Side-chain changes in a nanobody designed against a zinc-binding dehydrogenase

The target, a zinc-binding dehydrogenase from Streptosporangiaceae: MLVHRAAGGVGHLAVQIAKARGAHVSGTARAAKHEFLRGLGADHLIDYTAEDFVASAGPVDVVLNLLGGEHGERSAAALRPDGLLIAAIGGNPGITAQRAAELGIRLQVVSVRPLARDLTELASLVEAGRLRVHVDQIVPLAEAAKAHELGQTGRTTGKIVLVP

The starting binder, a 122-residue nanobody: QVQLVESGGGSVQAGGSLRLSCAASGSTLSTYNVGWYRQAPGKQRELVAAILWNGGTYYADFVKGRFTISRDNAKNTVYLQMNSLKPEDTAVYYCKAIDMARYRGGYFEDYWGQGTQVTVSS

Predicted complex (target, then binder):
């Protein structure tokens, strides 16, 4: 499995969940994040500023595209035949259903759905020591604009938490 | 570089059949995914059917059961057998080849034919 933005808020959880499910996990992140991700169980780490993840990671069974549209075809190129591209960010996979068919891959666009069963499964992983939420910064709620600015840098590790 | 030439288009009555051919030169299609596309006047070009380098096939929902895509490696040619044709199938049909062994500059290289006209009269 290849996870884009693996050190991000969604990415660092996806790495751990995939490892808890027995996957081999490759992740894209800046080199400064690699020790953190290795500590979460990532098997292969790719600095996307220094190397091509298609050549370094492929072929993989699944790509979790957390980068958005401009990496859709590149992510597809890392997949094995009939591999799965999952797009979560804004519902924009960066590749059309027609293009996915032409390349011989499957495409899944995922929206956020707050289901009690899913939250219960996440809590079970946390209780078992298989899932840890990394908090990058704690920001007062009154300063929410600062938290948005920090998130927009793309350089945060894990989650930013707002507190009353 | 691969070059593609479509043939087999023409006029046919509704309910009739045509067989389109996409003949390749300059390269063998062994590592290529090949698709048939159509473009009706005023519409966007749409995928009709594809055959993958590993033999897998895809059909658009609107043509399933009527069209069959196939490959003849000896002739370096991909075919689209079109049965039970409808006036709505009237379009220019294009073949496209994608070299799955060659990934450059963030995408796979696409090679298009010039197209062949299919006209289905009621």
């Amino acid at each position: 499995m290849l996870v884009h933005r693996a050190a991000g808020g969604v990415g660092h959880l996806a790495v751990q969940i995939a490892k808890a499910r027995g996957a081999h996990v490759s992740g894209t992140a800046r080199a400064a994040k690699h020790e953190f991700l290795r500590g979460l169980g990532a098997d292969h780490l790719i600095d996307y500023t220094a190397e091509d993840f298609v050549a370094s990671a492929g072929p993989v069974d699944v790509v979790l595209n957390l980068l958005g549209g401009e990496h859709g075809e590149r992510s597809a190129a890392a997949l094995r035949p009939d591999g799965l591209l999952i797009a979560a960010i804004g519902g924009n996979p960066g590749i059309t259903a027609q293009r996915a068919a032409e390349l011989g891959i499957r495409l899944q666009v995922v929206s956020v759905r707050p289901l009690a069963r899913d939250l219960t499964e996440l809590a079970s992983l946390v209780e078992a020591g298989r899932l840890r939420v990394h908090v990058d910064q704690i920001v007062p709620l009154a300063e929410a604009a600062k938290a948005h600015e920090l998130g927009q840098t793309g350089r945060t590790t894990g989650k930013i938490v707002l507190v009353p | 570089q691969v070059q593609l030439v479509e043939s087999g288009g023409g006029s046919v009555q509704a309910g009739g059949s045509l067989r389109l051919s996409c003949a390749a030169s300059g390269s063998t299609l062994s590592t290529y995914n090949v698709g048939w596309y159509r473009q009706a006047p005023g519409k966007q070009r749409e995928l009709v059917a594809a055959i993958l380098w590993n033999g897998g096939t895809y059909y658009a929902d609107f043509v399933k059961g009527r069209f069959t895509i196939s490959r003849d490696n000896a002739k370096n040619t991909v075919y689209l057998q079109m049965n039970s044709l409808k006036p709505e199938d009237t379009a220019v049909y294009y073949c496209k080849a994608i070299d799955m062994a060659r990934y450059r500059g963030g995408y796979f290289e696409d090679y298009w034919g010039q197209g062949t006209q299919v006209t289905v009269s009621s």

The site comprised two helical stretches of the target, one carrying E73, R74, A76 and A77, the other Q98, R99, A101, E102 and L103, together with helical V54 and loop residues L79, P81 and G104. The nanobody's CDR3 loop reached both stretches, while CDR1, CDR2 and two framework residues gathered mainly around the second. Numbering runs sequentially along each chain and follows no antibody scheme.

All structures and outcomes here were computed, not measured. Each variant was made from, and compared with, the best design up to that point, called the reference.

1. The D110G variant's affinity for the target was estimated to be lower than that of the reference, the starting design. In CDR3, D110 had formed a salt bridge with target R99. Glycine removed the negative charge and freed the backbone, and either could explain why the variant could not be placed reliably on the target.

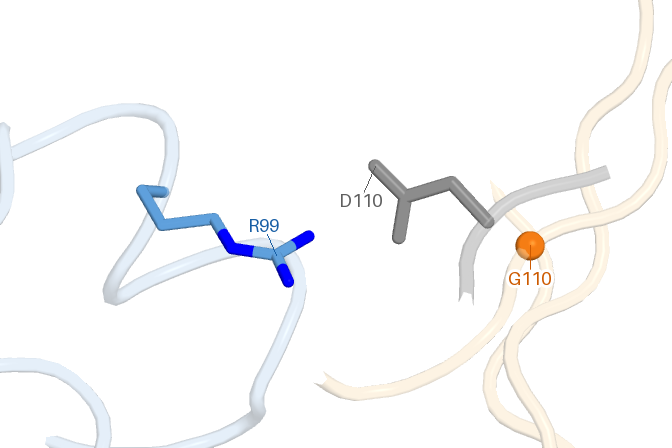
D110G beside target R99, with the old side chain in gray, the new residue in orange and the target in blue. Dashes in these pictures mark polar contacts in a single prediction; the text counts only contacts that most of the models share.

2. With Y107N, predicted affinity decreased. The ring of CDR3 residue Y107 had rested against target E73. Asparagine is shorter and more polar, so it probably offered less surface to the glutamate's carbon chain, although the modelled complex was too uncertain to show this.

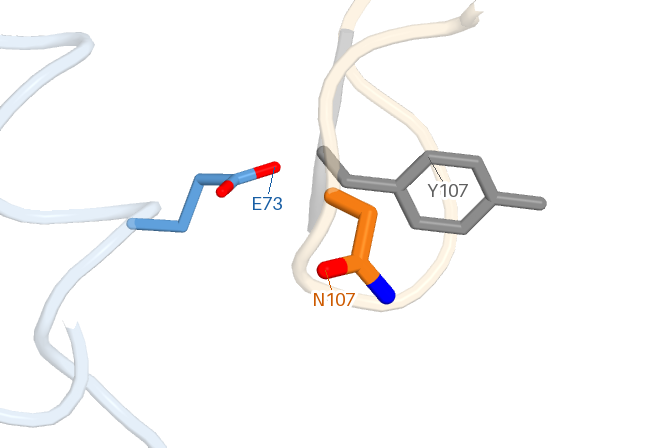
The Y107N change next to target E73.

3. The computed effect of M100G on binding was negative. M100, also in CDR3, had lain against target L103, a natural pairing of two hydrophobic side chains. No dependable arrangement emerged for the variant, but glycine presumably left that leucine less covered.

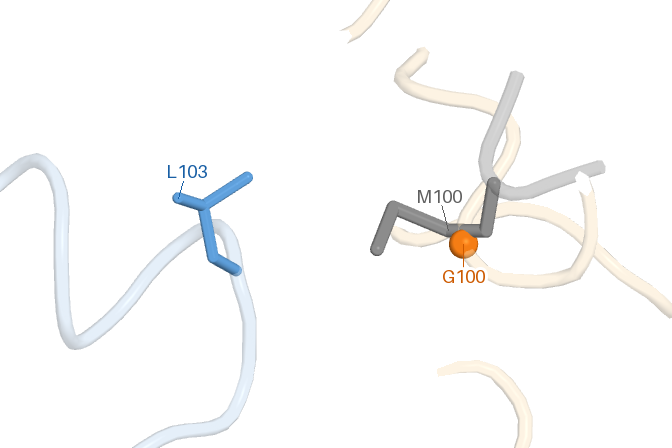
M100G, shown with target L103.

4. The F108Y variant was estimated to bind more weakly than the reference. In CDR3, F108 had touched target A77 and L103 and made a backbone hydrogen bond to target E73. Tyrosine adds only a hydroxyl, which may have been too bulky or too polar for this nonpolar patch. Its own contacts could not be established.

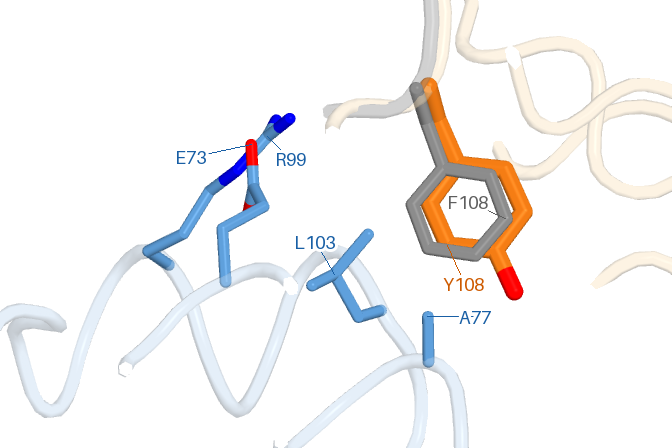
F108Y among target residues E73, A77, R99 and L103.

5. Modelled affinity fell with D110Q. Glutamine can form hydrogen bonds, but it is neutral and cannot reproduce the salt bridge from binder D110 to target R99. The variant's position on the target was uncertain, and the result suggested that polarity alone was no substitute for the charge.

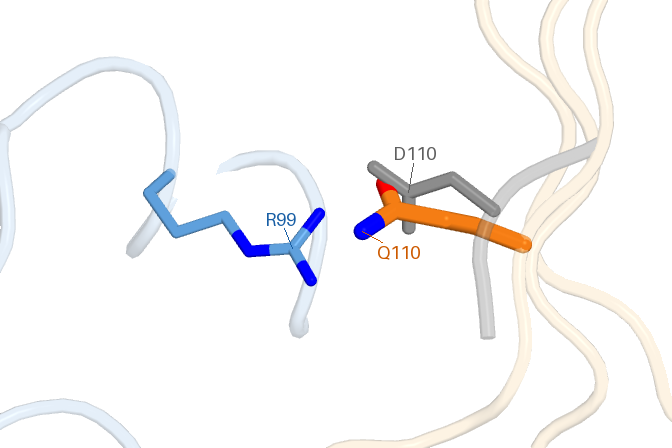
D110Q near target R99, with the variant laid onto the earlier design's pose.

6. The predicted effect of L52H on binding was positive. In CDR2, L52 had leaned on target G104. Histidine kept that contact and added a hydrogen bond to the backbone of target A101, something a leucine side chain cannot do. Binder N33, in CDR1, also gained a hydrogen bond to the backbone of target L103. Satisfying these exposed backbone groups near the helix end probably accounted for the gain. This variant became the reference.

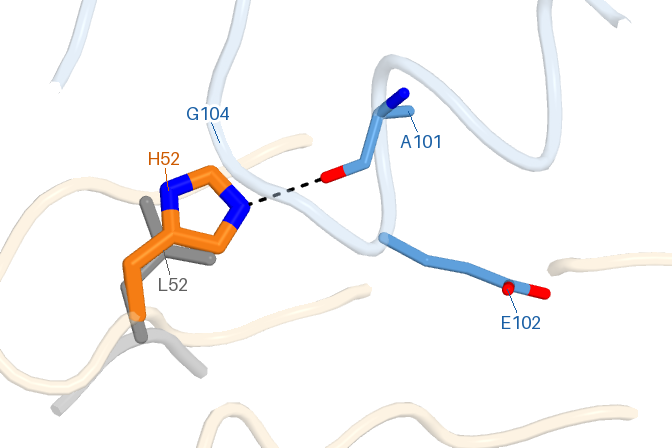
L52H alongside target A101, E102 and G104.

7. The F108V variant's affinity was estimated to be higher than that of the reference. F108 had contacted target E73, A77 and L103, with a backbone hydrogen bond to E73, whereas valine only grazed target R99. Elsewhere, binder Y103 gained hydrogen bonds to the side chain and backbone of target E73, and binder N54 met target P81. Packing was lost between binder I98 and target L103, and between binder Y103 and target R74. A smaller residue may have let Y103 settle into space that either aromatic ring at position 108 would occupy. V108 was carried forward with H52.

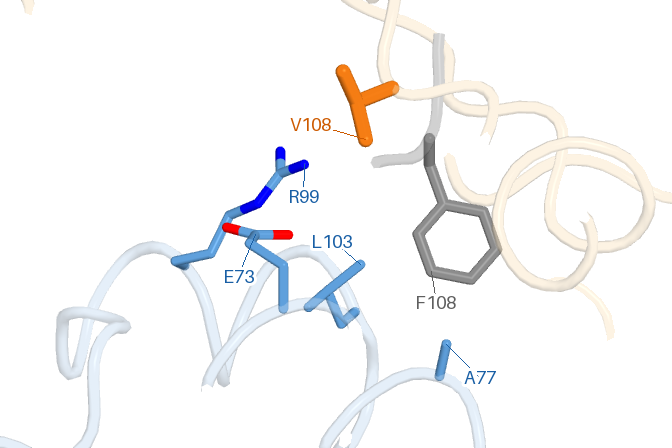
F108V, viewed with target E73, A77, R99 and L103.

8. With Y103S, predicted affinity decreased sharply. This CDR3 tyrosine had lain across target E73, A77 and L103, hydrogen-bonded to both the side chain and backbone of E73, and bonded through its own backbone to target R74. Serine keeps a hydroxyl but lacks the ring's reach and surface, which is probably why no convincing complex emerged.

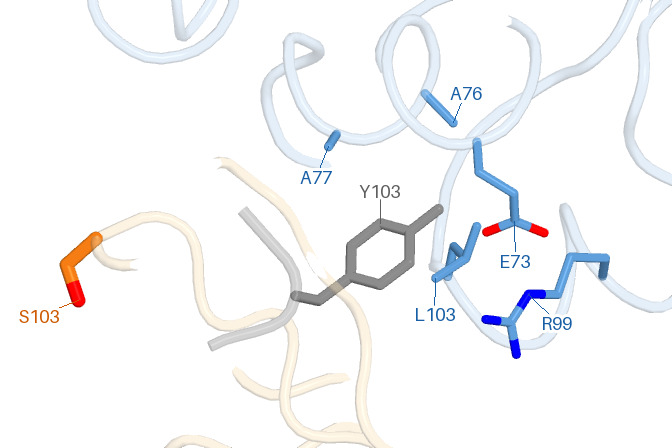
Y103S superimposed on the earlier design's pose, with target E73, A76, A77, R99 and L103.

9. The modelled effect of G105P on binding was strongly negative. G105, in CDR3, had only brushed target R74, and the variant had no trustworthy placement, so contacts did not explain the drop. Glycine can adopt backbone angles forbidden to proline, and the loop may have needed them.

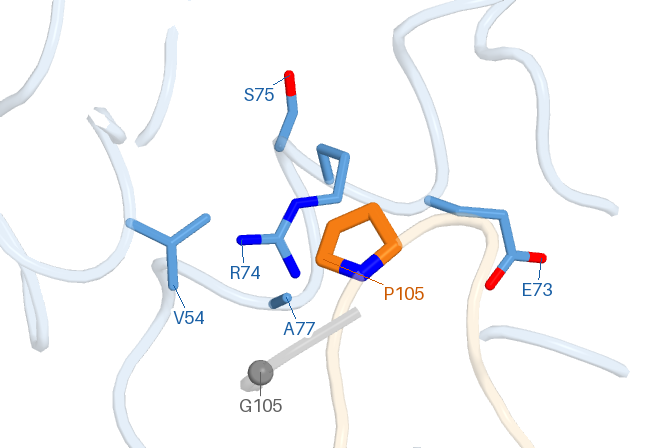
G105P laid onto the earlier design's pose, near target V54, E73, R74, S75 and A77.

10. The D110W variant's estimated affinity was far below that of the reference. Binder D110 had paired with target R99 while sitting near the similarly charged target E102. Tryptophan would relieve that repulsion, but it also replaces the salt bridge with a large neutral ring. That was apparently a poor trade, and the variant's binding geometry remained unresolved.

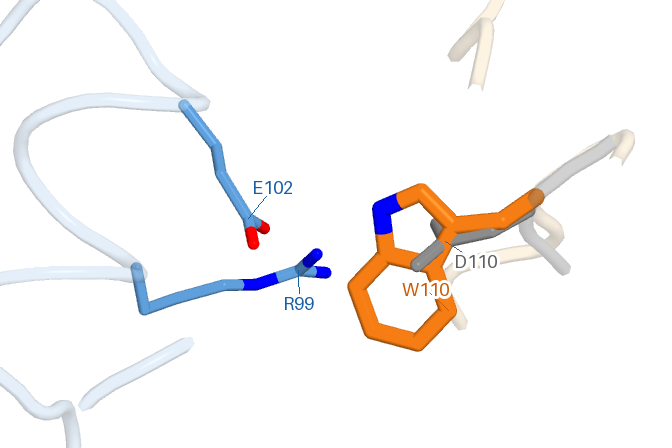
D110W overlaid on the earlier design's pose, beside target R99 and E102.

11. Computed affinity dropped steeply with G106P. In CDR3, G106 had made only glancing contact with target R74. Proline made no consistent contact with the target, and the backbone hydrogen bond from binder Y103 to target R74 disappeared. As at the neighbouring glycine, restricting the backbone may have distorted the loop that presented Y103.

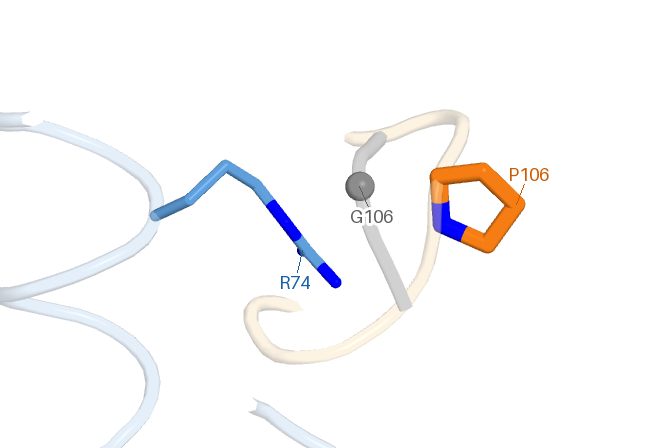
The G106P change beside target R74.

12. I98A had a large negative effect on predicted binding. Binder I98, in CDR3, had only lightly touched target R99, E102 and L103, too little to explain the loss, and the alanine variant could not be positioned with confidence. Isoleucine's branched bulk may have supported the loop or filled space beside the target helix.

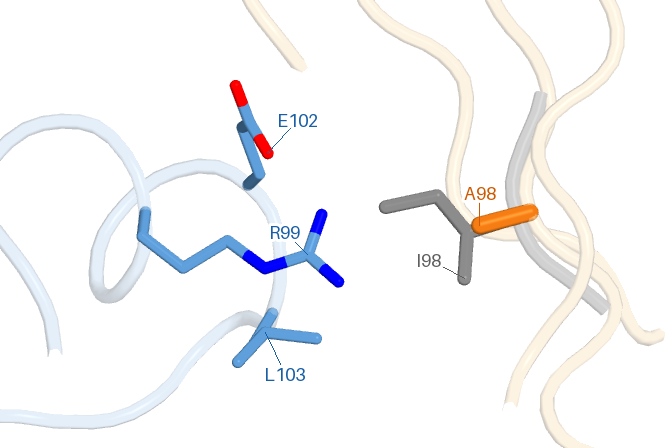
I98A placed on the earlier design's pose, with target R99, E102 and L103.

13. The D110T variant was estimated to bind far more weakly than the reference. Threonine is close to aspartate in size but cannot form its salt bridge with target R99, and no reliable complex was obtained. Four neutral replacements of very different shapes had now all lost ground, pointing to the missing charge as the common cause.

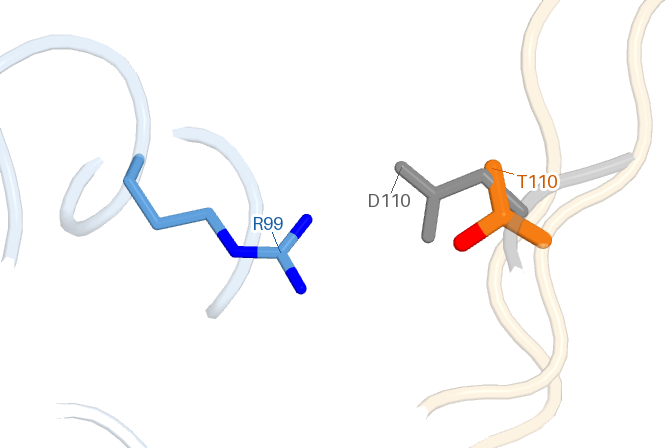
D110T set onto the earlier design's pose, next to target R99.

14. With H52Y, predicted affinity increased. Tyrosine preserved histidine's hydrogen bond to the backbone of target A101 and its contact with target G104, and it also pressed against target A101 and E102. In the binder's framework, L47 gained contact with those same two residues, while Y37 shifted its packing from target E102 to Q98. The larger ring seemed to cover more of the helix while still supplying a polar group. This variant, carrying Y52 and V108, became the reference.

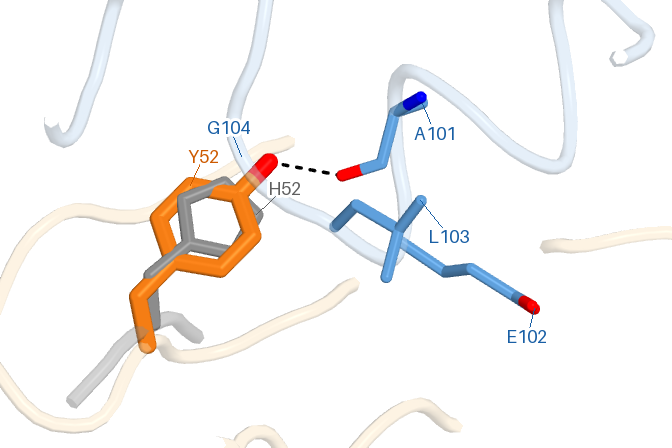
H52Y with target A101, E102, L103 and G104.

15. The computed effect of Y103S, made in this new reference, was strongly negative. The tyrosine's hydrogen bonds and packing around target E73, R74, A77 and L103 gave way to faint contacts with target V54 and A77. Binder R104 lost its backbone hydrogen bond to target R74. Farther away, binder L47 lost contact with target E102, and binder Y37 moved its packing from target Q98 back to E102. The improved CDR2 apparently could not compensate for losing this CDR3 anchor.

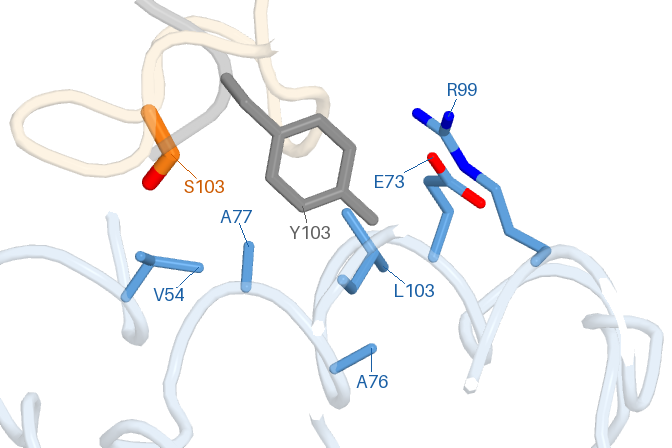
Y103S among target V54, E73, A76, A77, R99 and L103.

16. The I98N variant's affinity was estimated to be much lower than that of the reference. Binder I98 had by now come to rest against target E102. Asparagine is nearly as large but polar, and its contacts could not be determined reliably. Together with I98A, this suggested that the position needed both bulk and hydrophobic character.

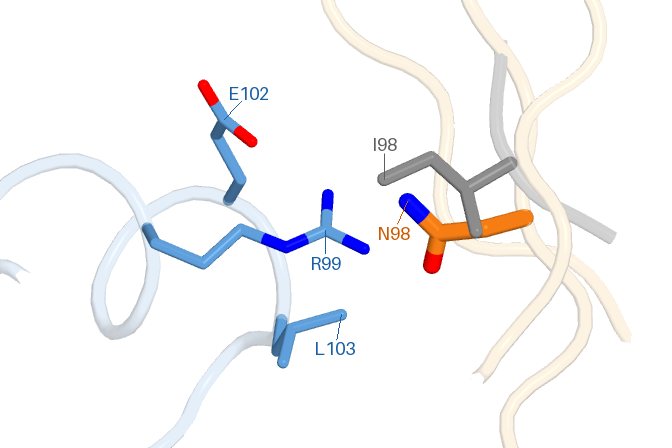
I98N near target R99, E102 and L103.

17. Modelled affinity decreased greatly with M100A. The long, flexible side chain of binder M100 had reached target L103, which alanine's methyl group probably could not. The variant's placement was uncertain, but the outcome agreed with M100G and implied that lost side-chain contact mattered, beyond any flexibility that glycine had introduced.

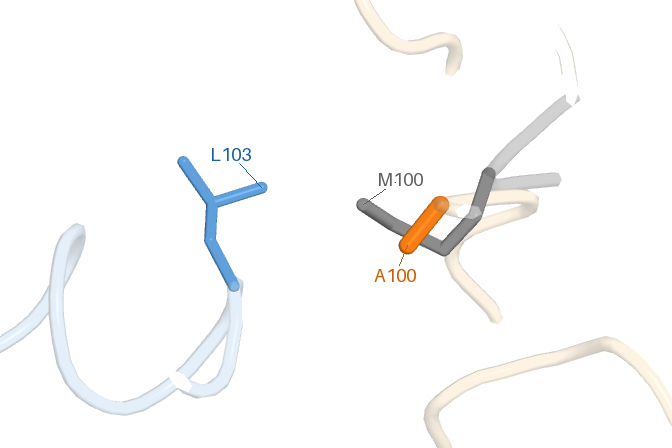
The M100A change next to target L103.

The best design overall carried L52Y, reached by way of histidine, and F108V. It was predicted to bind far better than the starting nanobody, and its interface was modelled with confidence.

Its sequence: QVQLVESGGGSVQAGGSLRLSCAASGSTLSTYNVGWYRQAPGKQRELVAAIYWNGGTYYADFVKGRFTISRDNAKNTVYLQMNSLKPEDTAVYYCKAIDMARYRGGYVEDYWGQGTQVTVSS

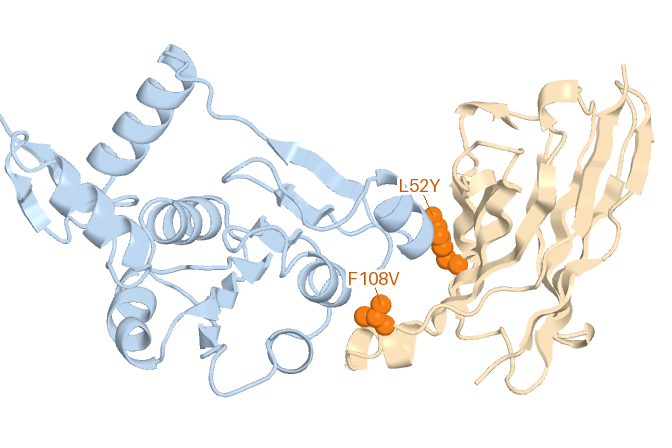
The whole final complex, with the target in pale blue, the binder in pale orange and the side chains that differ from the start as orange spheres.

Along the target stretch from Q98 to G104, the predictions favored a ring able to hydrogen-bond at binder position 52, with tyrosine the best of those tried. They also favored a bulky hydrophobic residue at binder position 98, a long nonpolar one at 100 against target L103, and a negative charge at 110 facing target R99. Binder N33, Y37 and K96 made polar contacts with target E102, binder L47 and Y58 met target A101, and binder W53 and N54 covered target P81, though none of these was tested by a change.

Around target E73, R74 and A77, the predictions favored tyrosine at binder position 103, glycines at 105 and 106, and a compact valine over an aromatic ring at 108. The binder changes they argued against were shrinking Y103, M100 or I98, making position 98 polar, neutralizing D110, and putting proline in place of either of those glycines.